The target was a PilZ domain-containing protein from a Planctomycetota bacterium.

Target sequence: MGADKRRYRRLDTDLEARVKSLAEPGSEPMDVRITNLGPEGAFLRAEELLPVQTQIALDFRIDSYPKEINVIAKVLWLKKTENQRGMGCQFVHIPLFEKNIIIDYILRRYAEHQARMGS

Starting nanobody, numbered sequentially along its chain: EVQLVESGGGLVQPGGSLRLSCAASGRGVSRFPMGWFRQAPGKGRELVASIDKDDGGTYYPDSVEGRFTISRDNAKRMVYLQMNSLRAEDTAVYYCAAERTTKNPGSTVYWGQGTQVTVSS

In silico complex, binder last:
């Protein structure tokens, strides 16, 4: 059986996350905000930007899952606009179960948003 | 080398219960996260339940939470899915999965061949 190829919308978020460059093993993690999340990537709002092609360890939590989610990602592009400074990242490695937990989180948040809009 | 074999599927009426079993074999499989996915006709495969290698975490999507329970018995190398209050929309092929993460970024996912669950009057 192949991997699920369905496309999911990206979710606007505000999640605390930590980033560590895998190019600098001794460096301290830096705090960032995930402001957009999908099953294949995220946008990270950060003051300090890492170079494009940097591989990073990205660690974060979502409220529907008690364990920290740990993914390996690659910085694909930078946004240097004031108030929107950050890094667009593609997940290079995400474990199967955690990927699907993220998908469920996105779907749940859309359902909650639609319920508020339709009330 | 890792092999997963599901059993316990069948035909059941709405409101009924079934217990699925997944027999796991292979080196180190009791240390892998495991779980159940399902695939209804015309749909992609979706996560139904997962359980970590230790007692640190189970996960259920909202569609089954409160109705389904995953458990594991590492001494017997078994993973179970207890399904209660079954509904027609639970009709699907259910697959057991295990994931071995390597120290290089990457993982290997092992799948069983699936067991059919049909919920219908």
């Amino acid at each position: 059986m192949g991997a699920d190829k369905r496309r999911y919308r990206r979710l606007d978020t505000d999640l605390e996350a930590r980033v560590k460059s895998l190019a600098e093993p001794g460096s301290e993690p830096m705090d960032v905000r995930i402001t957009n999340l999908g099953p294949e990537g995220a946008f990270l709002r950060a003051e300090e930007l890492l170079p494009v092609q940097t591989q990073i360890a990205l660690d974060f939590r979502i409220d529907s899952y008690p364990k920290e989610i740990n993914v390996i990602a690659k910085v694909l592009w930078l946004k240097k606009t004031e108030n929107q400074r950050g890094m667009g990242c593609q997940f290079v490695h995400i474990p199967l179960f955690e990927k699907n937990i993220i998908i469920d989180y996105i779907l749940r948040r859309y359902a909650e948003h639609q319920a508020r809009m339709g009330s | 080398e890792v092999q997963l074999v599901e059993s316990g599927g069948g035909l059941v009426q709405p409101g009924g219960s079934l217990r699925l079993s997944c027999a796991a074999s292979g080196r180190g499989v009791s240390r892998f996260p495991m779980g159940w996915f399902r695939q209804a006709p015309g749909k992609g495969r979706e996560l139904v339940a997962s359980i970590d290698k230790d007692d640190g975490g189970t996960y259920y999507p909202d569609s089954v939470e409160g109705r389904f329970t995953i458990s594991r018995d590492n001494a017997k190398r078994m993973v179970y899915l207890q399904m209660n209050s079954l509904r027609a929309e639970d009709t699907a092929v259910y697959y057991c999965a295990a994931e071995r993460t390597t120290k290089n970024p990457g993982s290997t996912v092992y799948w069983g061949q699936g067991t059919q669950v049909t919920v219908s009057s």

All structures and binding effects described here were predicted by computer, not measured in a laboratory.

## Mutant 1

The predicted effect of G56S/G106E on target engagement was negligible, so the starting design remained the template. Binder position 56, in CDR2, made no lasting contact as glycine or serine. Position 106, in CDR3, only grazed the target's His93 before and after, leaving the new acid little to act on.

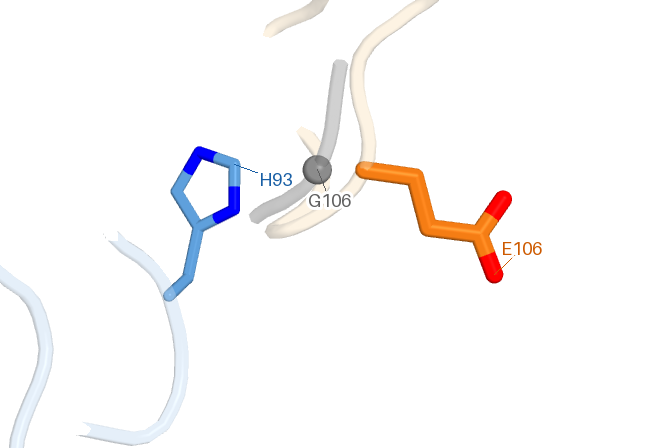
G106E beside target His93, with the old side chain in gray, the new one in orange and the target in blue. These views use one predicted model apiece and draw its polar contacts as dashes; only those that persist from model to model count as bonds in the text.

## Mutant 2

With Y59K/E99K, predicted affinity fell far below the template's, and no reliable complex emerged. The binder's Tyr59, in CDR2, had rested against target Tyr65 and Ile101 and hydrogen-bonded to Asp104. Its Glu99, in CDR3, had lain along target Pro95, Leu96 and Phe97, hydrogen-bonding to the Leu96 backbone. Lysine offers neither an aromatic face nor a hydrogen-bond acceptor, so either substitution could have been responsible.

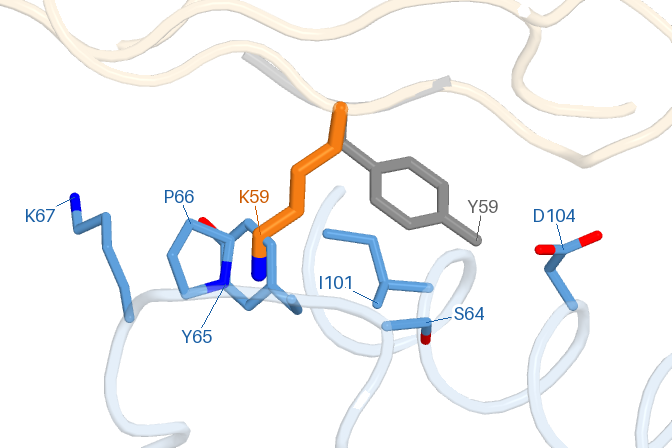
Y59K laid onto the earlier pose, with target Tyr65, Ile101 and Asp104.

## Mutant 3

P33Q/D52E/G106P was predicted to be an improved binder and became the template. In CDR2, Glu52 kept the aspartate's salt bridge to target Lys67 and added a hydrogen bond to Tyr65, plausibly thanks to its longer reach. Gln33, in CDR1, lay against target Phe97 as proline had, while Pro106 still only brushed His93. Elsewhere, binder Thr101 met target Pro95, and binder Asp62 left target Arg108. The new hydrogen bond was an appealing explanation, but no substitution was tested alone.

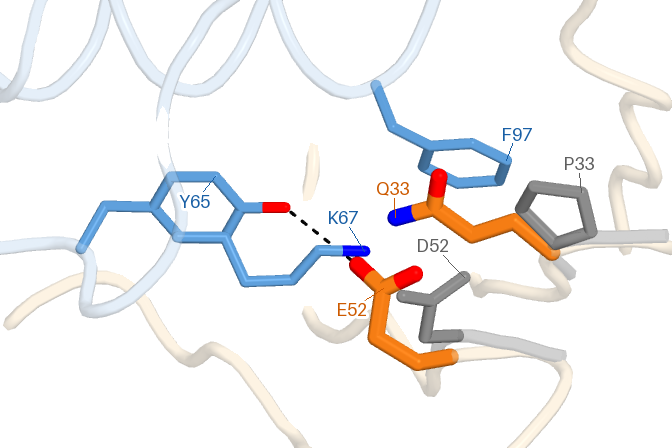
D52E and P33Q with target Tyr65, Lys67 and Phe97.

## Mutant 4

The computed outcome of E99V/T101V/P105Y, all in CDR3, was a large loss, without a trustworthy pose. In the template, binder Glu99 hydrogen-bonded to the backbone of both Leu96 and Phe97 on the target, which a valine side chain cannot do. Binder Thr101 had touched target Pro95, and Pro105 had no regular partner. Of the three, Glu99 seemed to have the most to lose.

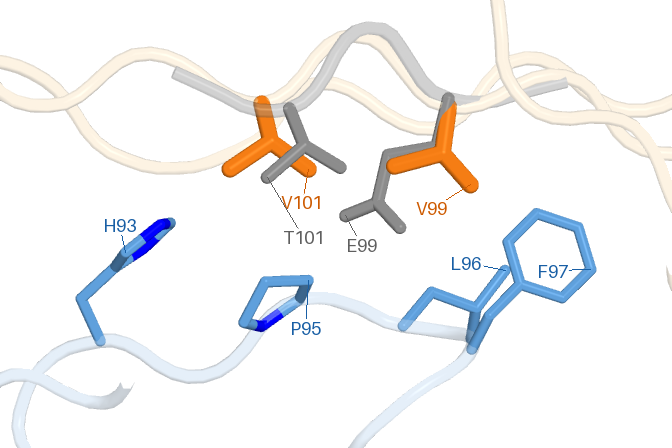
E99V and T101V laid onto the earlier pose, near target Pro95, Leu96 and Phe97.

## Mutant 5

G57V/E99V/V109T was a predicted regression from the template. Binder Val99 still touched target Leu96 and Phe97 but lost Pro95 and both backbone hydrogen bonds, and Thr109 in CDR3 only skimmed the Leu96 that valine had rested on. In CDR2, Val57 found target Pro66 and Lys67, and Asp55 formed a salt bridge to that lysine. These gains apparently could not cover the losses, and binder Glu52 also came near the like-charged target Glu98.

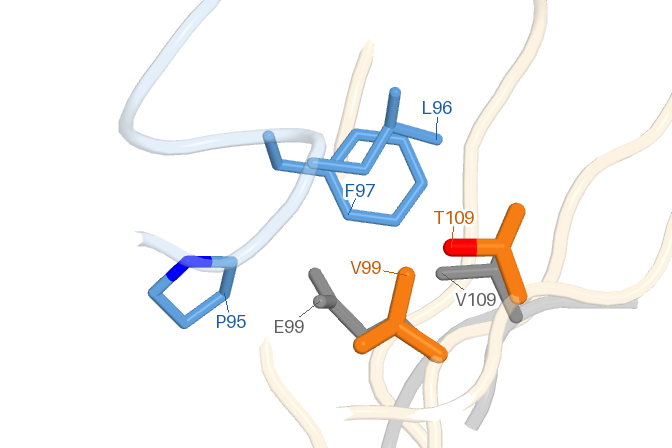
E99V and V109T with target Pro95, Leu96 and Phe97.

## Mutant 6

G57V/E99V sharply reduced predicted engagement relative to the template, leaving no dependable pose. Binder Gly57 had no steady contact to give up, so the missing Glu99 hydrogen bonds were again suspect. This mutant differed from the previous one only in lacking V109T, which suggested that threonine helped in this background, although its contacts did not show why.

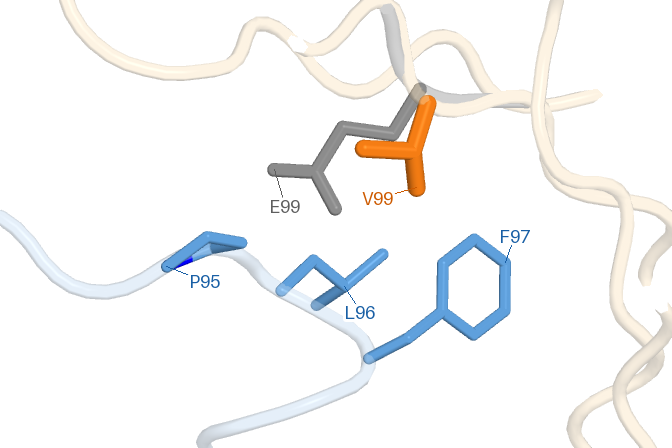
E99V laid onto the earlier pose, beside target Pro95, Leu96 and Phe97.

## Mutant 7

Predicted affinity for G57V/E99V/T108V was also greatly diminished. The binder's Thr108, in CDR3, had made no consistent contact with the target. Making it hydrophobic did not rescue the G57V/E99V pair, and the complex again could not be placed with confidence.

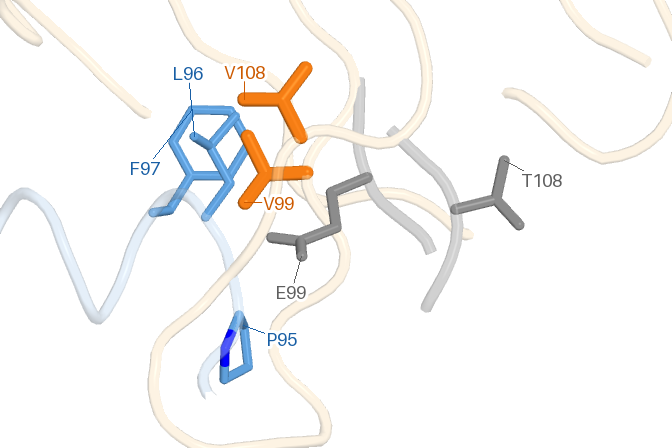
E99V and T108V laid onto the earlier pose, with target Pro95, Leu96 and Phe97.

## Mutant 8

The computed verdict on G57V/T101V/P105Y/V109T was an improved binder, and it became the template. Binder Val57 supplied a nonpolar surface for target Pro66 and Lys67 where glycine had offered none. Val101 kept the contact with target Pro95, Thr109 kept Leu96, and Tyr105 lightly touched Ile72 and His93. Salt bridges appeared from binder Asp55 to target Lys67 and from binder Lys103 to target Glu68, while binder Ala97 met target Phe97.

The credit could not be divided. However, all four substitutions had appeared in poorer mutants alongside E99V, strengthening the inference that losing Glu99 had caused those setbacks.

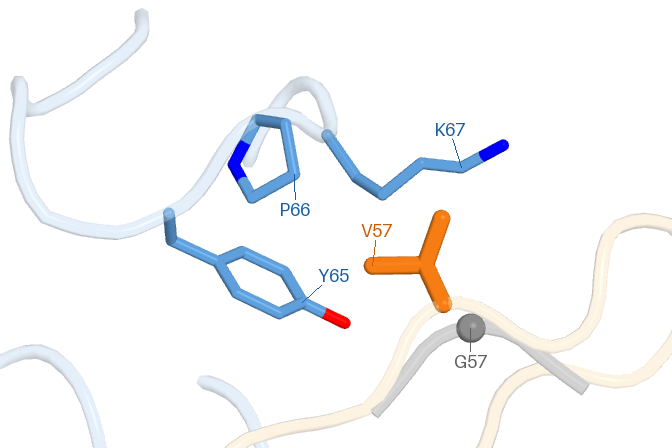
G57V with target Tyr65, Pro66 and Lys67.

## Mutant 9

For D55Y/P106Y, the predicted outcome was a loss. Binder Tyr55 found no stable partner, forfeiting the aspartate's salt bridge to target Lys67. Tyr106 touched target His93, whereas proline in this template had reached Ile72 too. Binder Val57 also slipped off Lys67, and binder Lys103 lost a salt bridge to target Asp59. A bridge from binder Glu52 to Lys67 and new framework contacts with target Arg108 apparently fell short of compensating.

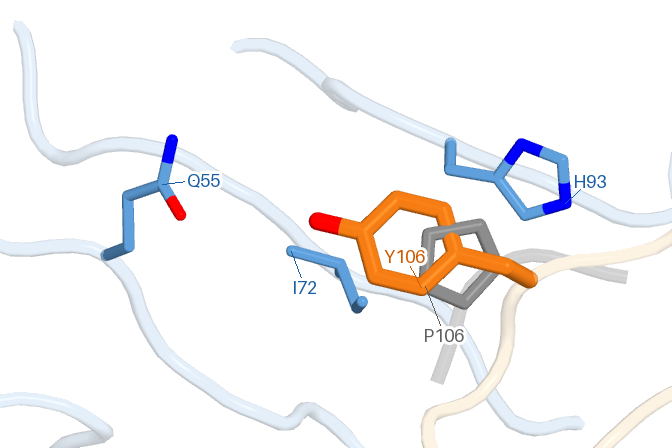
P106Y with target Gln55, Ile72 and His93.

## Mutant 10

G35D/E99Q/N104K/Y105F was a severe predicted regression, with no credible pose. Binder Gly35, in CDR1, had sat at the edge of target Phe97, probably a poor place for a charge. Glutamine at binder position 99 kept glutamate's shape but not its charge, which may have weakened the backbone hydrogen bonds. In CDR3, Asn104 had touched target Leu22, and Tyr105 had been peripheral. With four substitutions, the cause stayed uncertain.

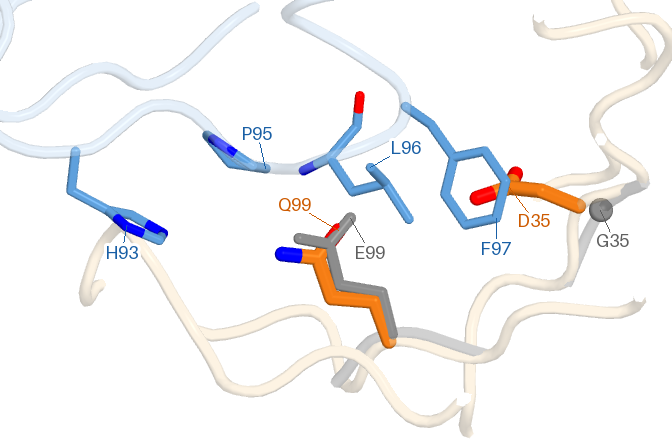
E99Q and G35D laid onto the earlier pose, near target His93, Pro95, Leu96 and Phe97.

## Mutant 11

Modelled engagement dropped steeply with Q33P/V57F/N104T. Binder Pro33 still met target Phe97, and Phe57 added Tyr65 to valine's contacts, but Thr104 lost Leu22. The binder's Glu52 no longer hydrogen-bonded to target Tyr65, its Tyr59 packed less against target Asp104, and its Lys103 lost the bridge to target Asp59. The larger ring may have disturbed its CDR2 neighbors, though the other substitutions could also have mattered.

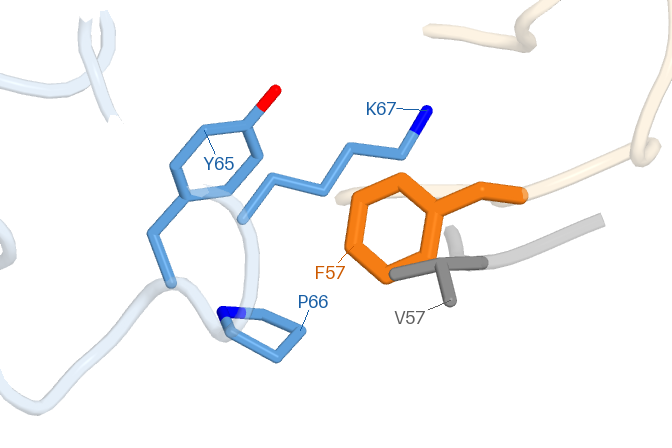
V57F with target Tyr65, Pro66 and Lys67.

## Mutant 12

E52S/E99I/S107E left predicted affinity far below the template's and gave no reliable complex. Serine at binder position 52 was probably too short to replace glutamate against target Tyr65 and Lys67, and isoleucine at 99 could not accept hydrogen bonds. The binder's Ser107, in CDR3, had hydrogen-bonded to target His93, including through the backbone, a close arrangement that glutamate might not fit.

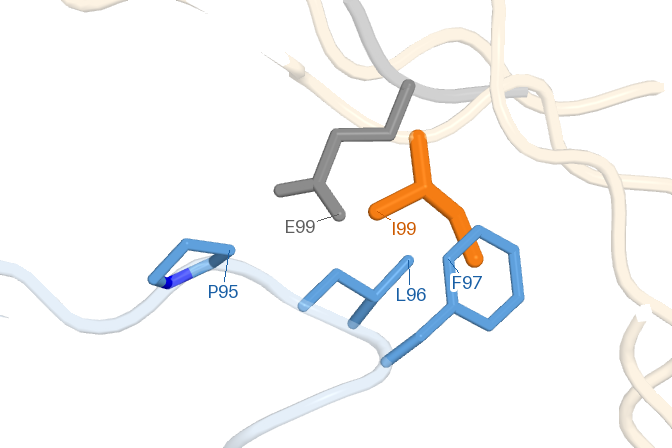
E99I laid onto the earlier pose, beside target Pro95, Leu96 and Phe97.

## Mutant 13

Q33L/G35S was predicted to be a badly impaired binder, and its pose was unresolved. Both CDR1 positions had bordered target Phe97, Gln33 closely and Gly35 marginally. Leucine would normally suit an aromatic neighbor, so one possibility was that even a small side chain at 35 crowded the site. The pair did not separate the two effects.

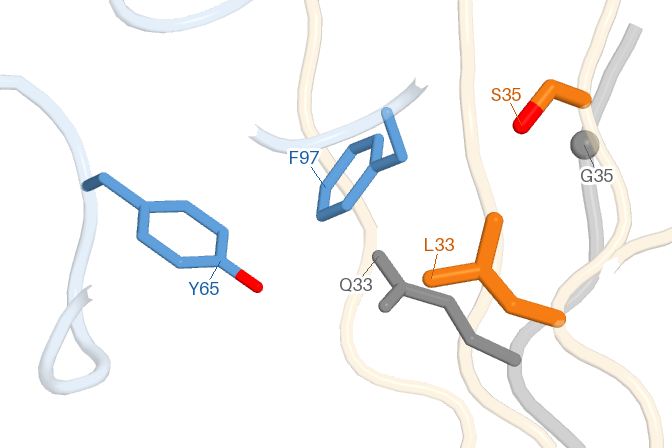
Q33L and G35S with target Tyr65 and Phe97.

## Mutant 14

The predicted outcome of G35A/E99G/N104S was a heavy loss, again without a convincing pose. Glycine at binder position 99 removed the whole side chain that had lain against target Pro95, Leu96 and Phe97. Ala35 added bulk near that phenylalanine, and Ser104 shortened a residue that had reached target Leu22. All three positions had been changed in earlier poor mutants.

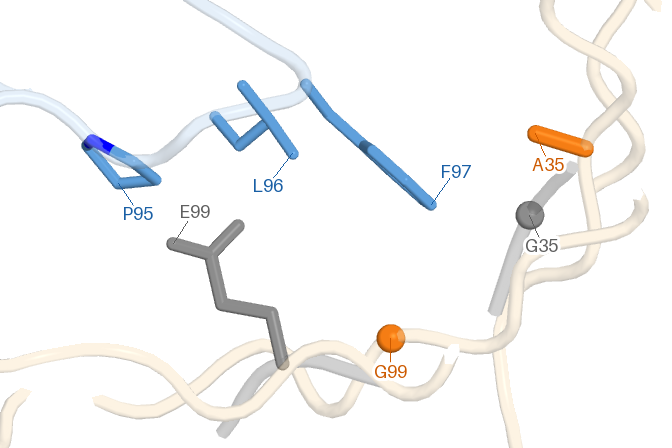
E99G and G35A with target Pro95, Leu96 and Phe97.

## Mutant 15

E52R/Y59L/Y105N/S107T regressed far from the template in predicted binding and could not be placed reliably. Binder Arg52 put a positive charge where glutamate had faced target Lys67, and Leu59 lacked the hydroxyl that had bonded to target Asp104. Thr107 added a branch at the His93 hydrogen-bonding site, while Asn105 replaced a ring only lightly involved. The CDR2 substitutions were the more obvious chemical mismatches, but neither was isolated.

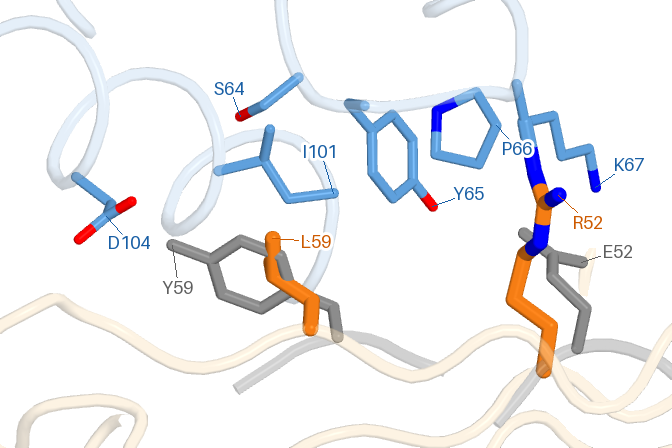
Y59L and E52R with target Tyr65, Lys67, Ile101 and Asp104.

## Mutant 16

D55Y/V101W/Y105I/S107K greatly reduced predicted engagement. Binder Trp101 reached target Ile94 as well as Pro95, and Ile105 still brushed His93. But Tyr55 gave up the salt bridge to target Lys67, and Lys107 lost serine's hydrogen bonds to His93. Binder Glu99 also lost its bond to the target's Phe97 backbone, and binder Lys103 its bridge to target Glu68. Extra hydrophobic contact seemed a poor trade for these polar links.

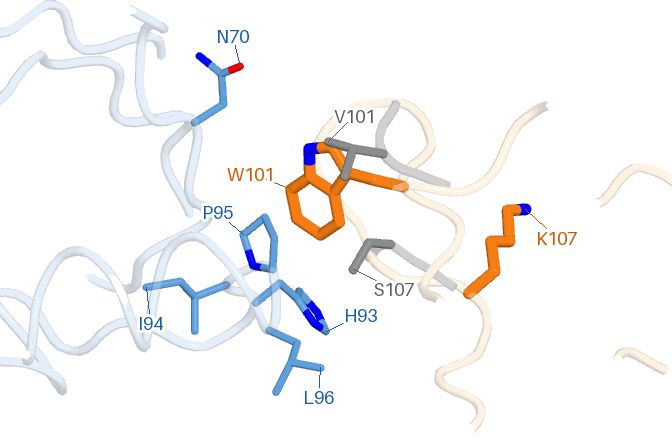
V101W and S107K with target His93, Ile94 and Pro95.

## Mutant 17

With E52S/E99Y/N104Y, computed affinity was much diminished, and no pose was trustworthy. The substitutions removed the binder's glutamates facing target Tyr65 and the Leu96–Phe97 backbone, and put a bulky ring where Asn104 had met target Leu22. Tyrosine can hydrogen-bond, but probably not with the geometry of a compact carboxylate.

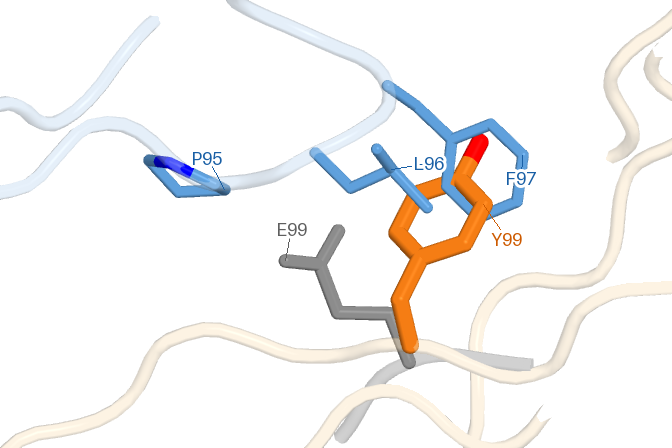
E99Y laid onto the earlier pose, beside target Pro95, Leu96 and Phe97.

## Mutant 18

The predicted verdict on Q33S/T102R was an improved binder, which replaced the template. Binder Ser33 touched target Phe97 less than glutamine had, and Arg102, in CDR3, only grazed target Asn70. Nearby, binder Asn104 gained a backbone hydrogen bond to Asn70, so the loop may have settled more favorably. Yet binder Thr109 left target Leu96, and binder Glu52 and Glu99 both approached target Glu98. The contacts explained the gain only in part.

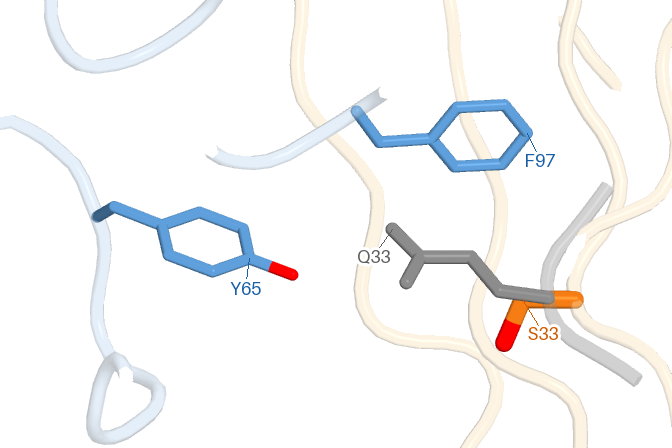
Q33S with target Tyr65 and Phe97.

## The resulting design

Mutant 18 was the best overall, with a confidently modelled interface and predicted binding far better than the starting design's. It carried P33S/D52E/G57V/T101V/T102R/P105Y/G106P/V109T.

Final sequence: EVQLVESGGGLVQPGGSLRLSCAASGRGVSRFSMGWFRQAPGKGRELVASIEKDDGVTYYPDSVEGRFTISRDNAKRMVYLQMNSLRAEDTAVYYCAAERVRKNYPSTTYWGQGTQVTVSS

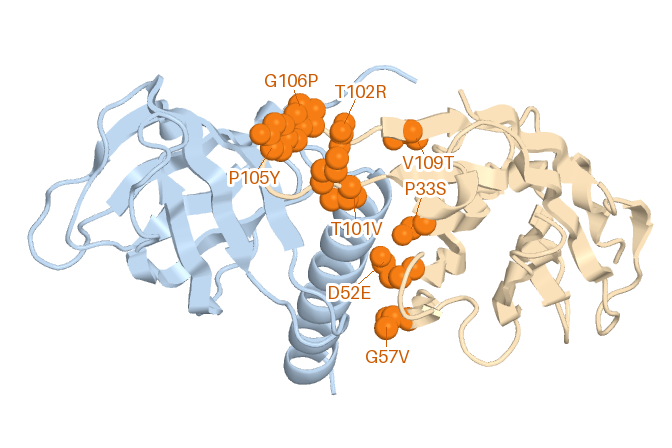
The final complex, with the target in pale blue, the binder in pale orange and side chains that differ from the start as orange spheres.

## What the target wants

The predictions favored a mostly nonpolar cradle for the target's Pro95, Leu96 and Phe97, formed by binder Phe37, Leu47, Ser50 and Trp111 with Ala97 and Val101. Beside it, they favored glutamate at binder position 99, hydrogen-bonded to the target backbone. Every mutant that replaced Glu99 or Gly35 fared worse, although always with other substitutions present.

In CDR2, they favored acids at 52 and 55 around target Lys67, a modest hydrophobic residue at 57 against Pro66, and tyrosine at 59 to cover Tyr65 and Ile101 while bonding to Asp104. In CDR3, small polar residues suited the target's edge, with binder Asn104 bonding to Asn70 and Ser107 to His93, while binder Lys103 paired with target Asp59.

The changes to avoid, by these predictions, were adding a side chain at binder position 35, removing or reversing the acids at 52, 55 and 99, and trading established hydrogen bonds for hydrophobic bulk.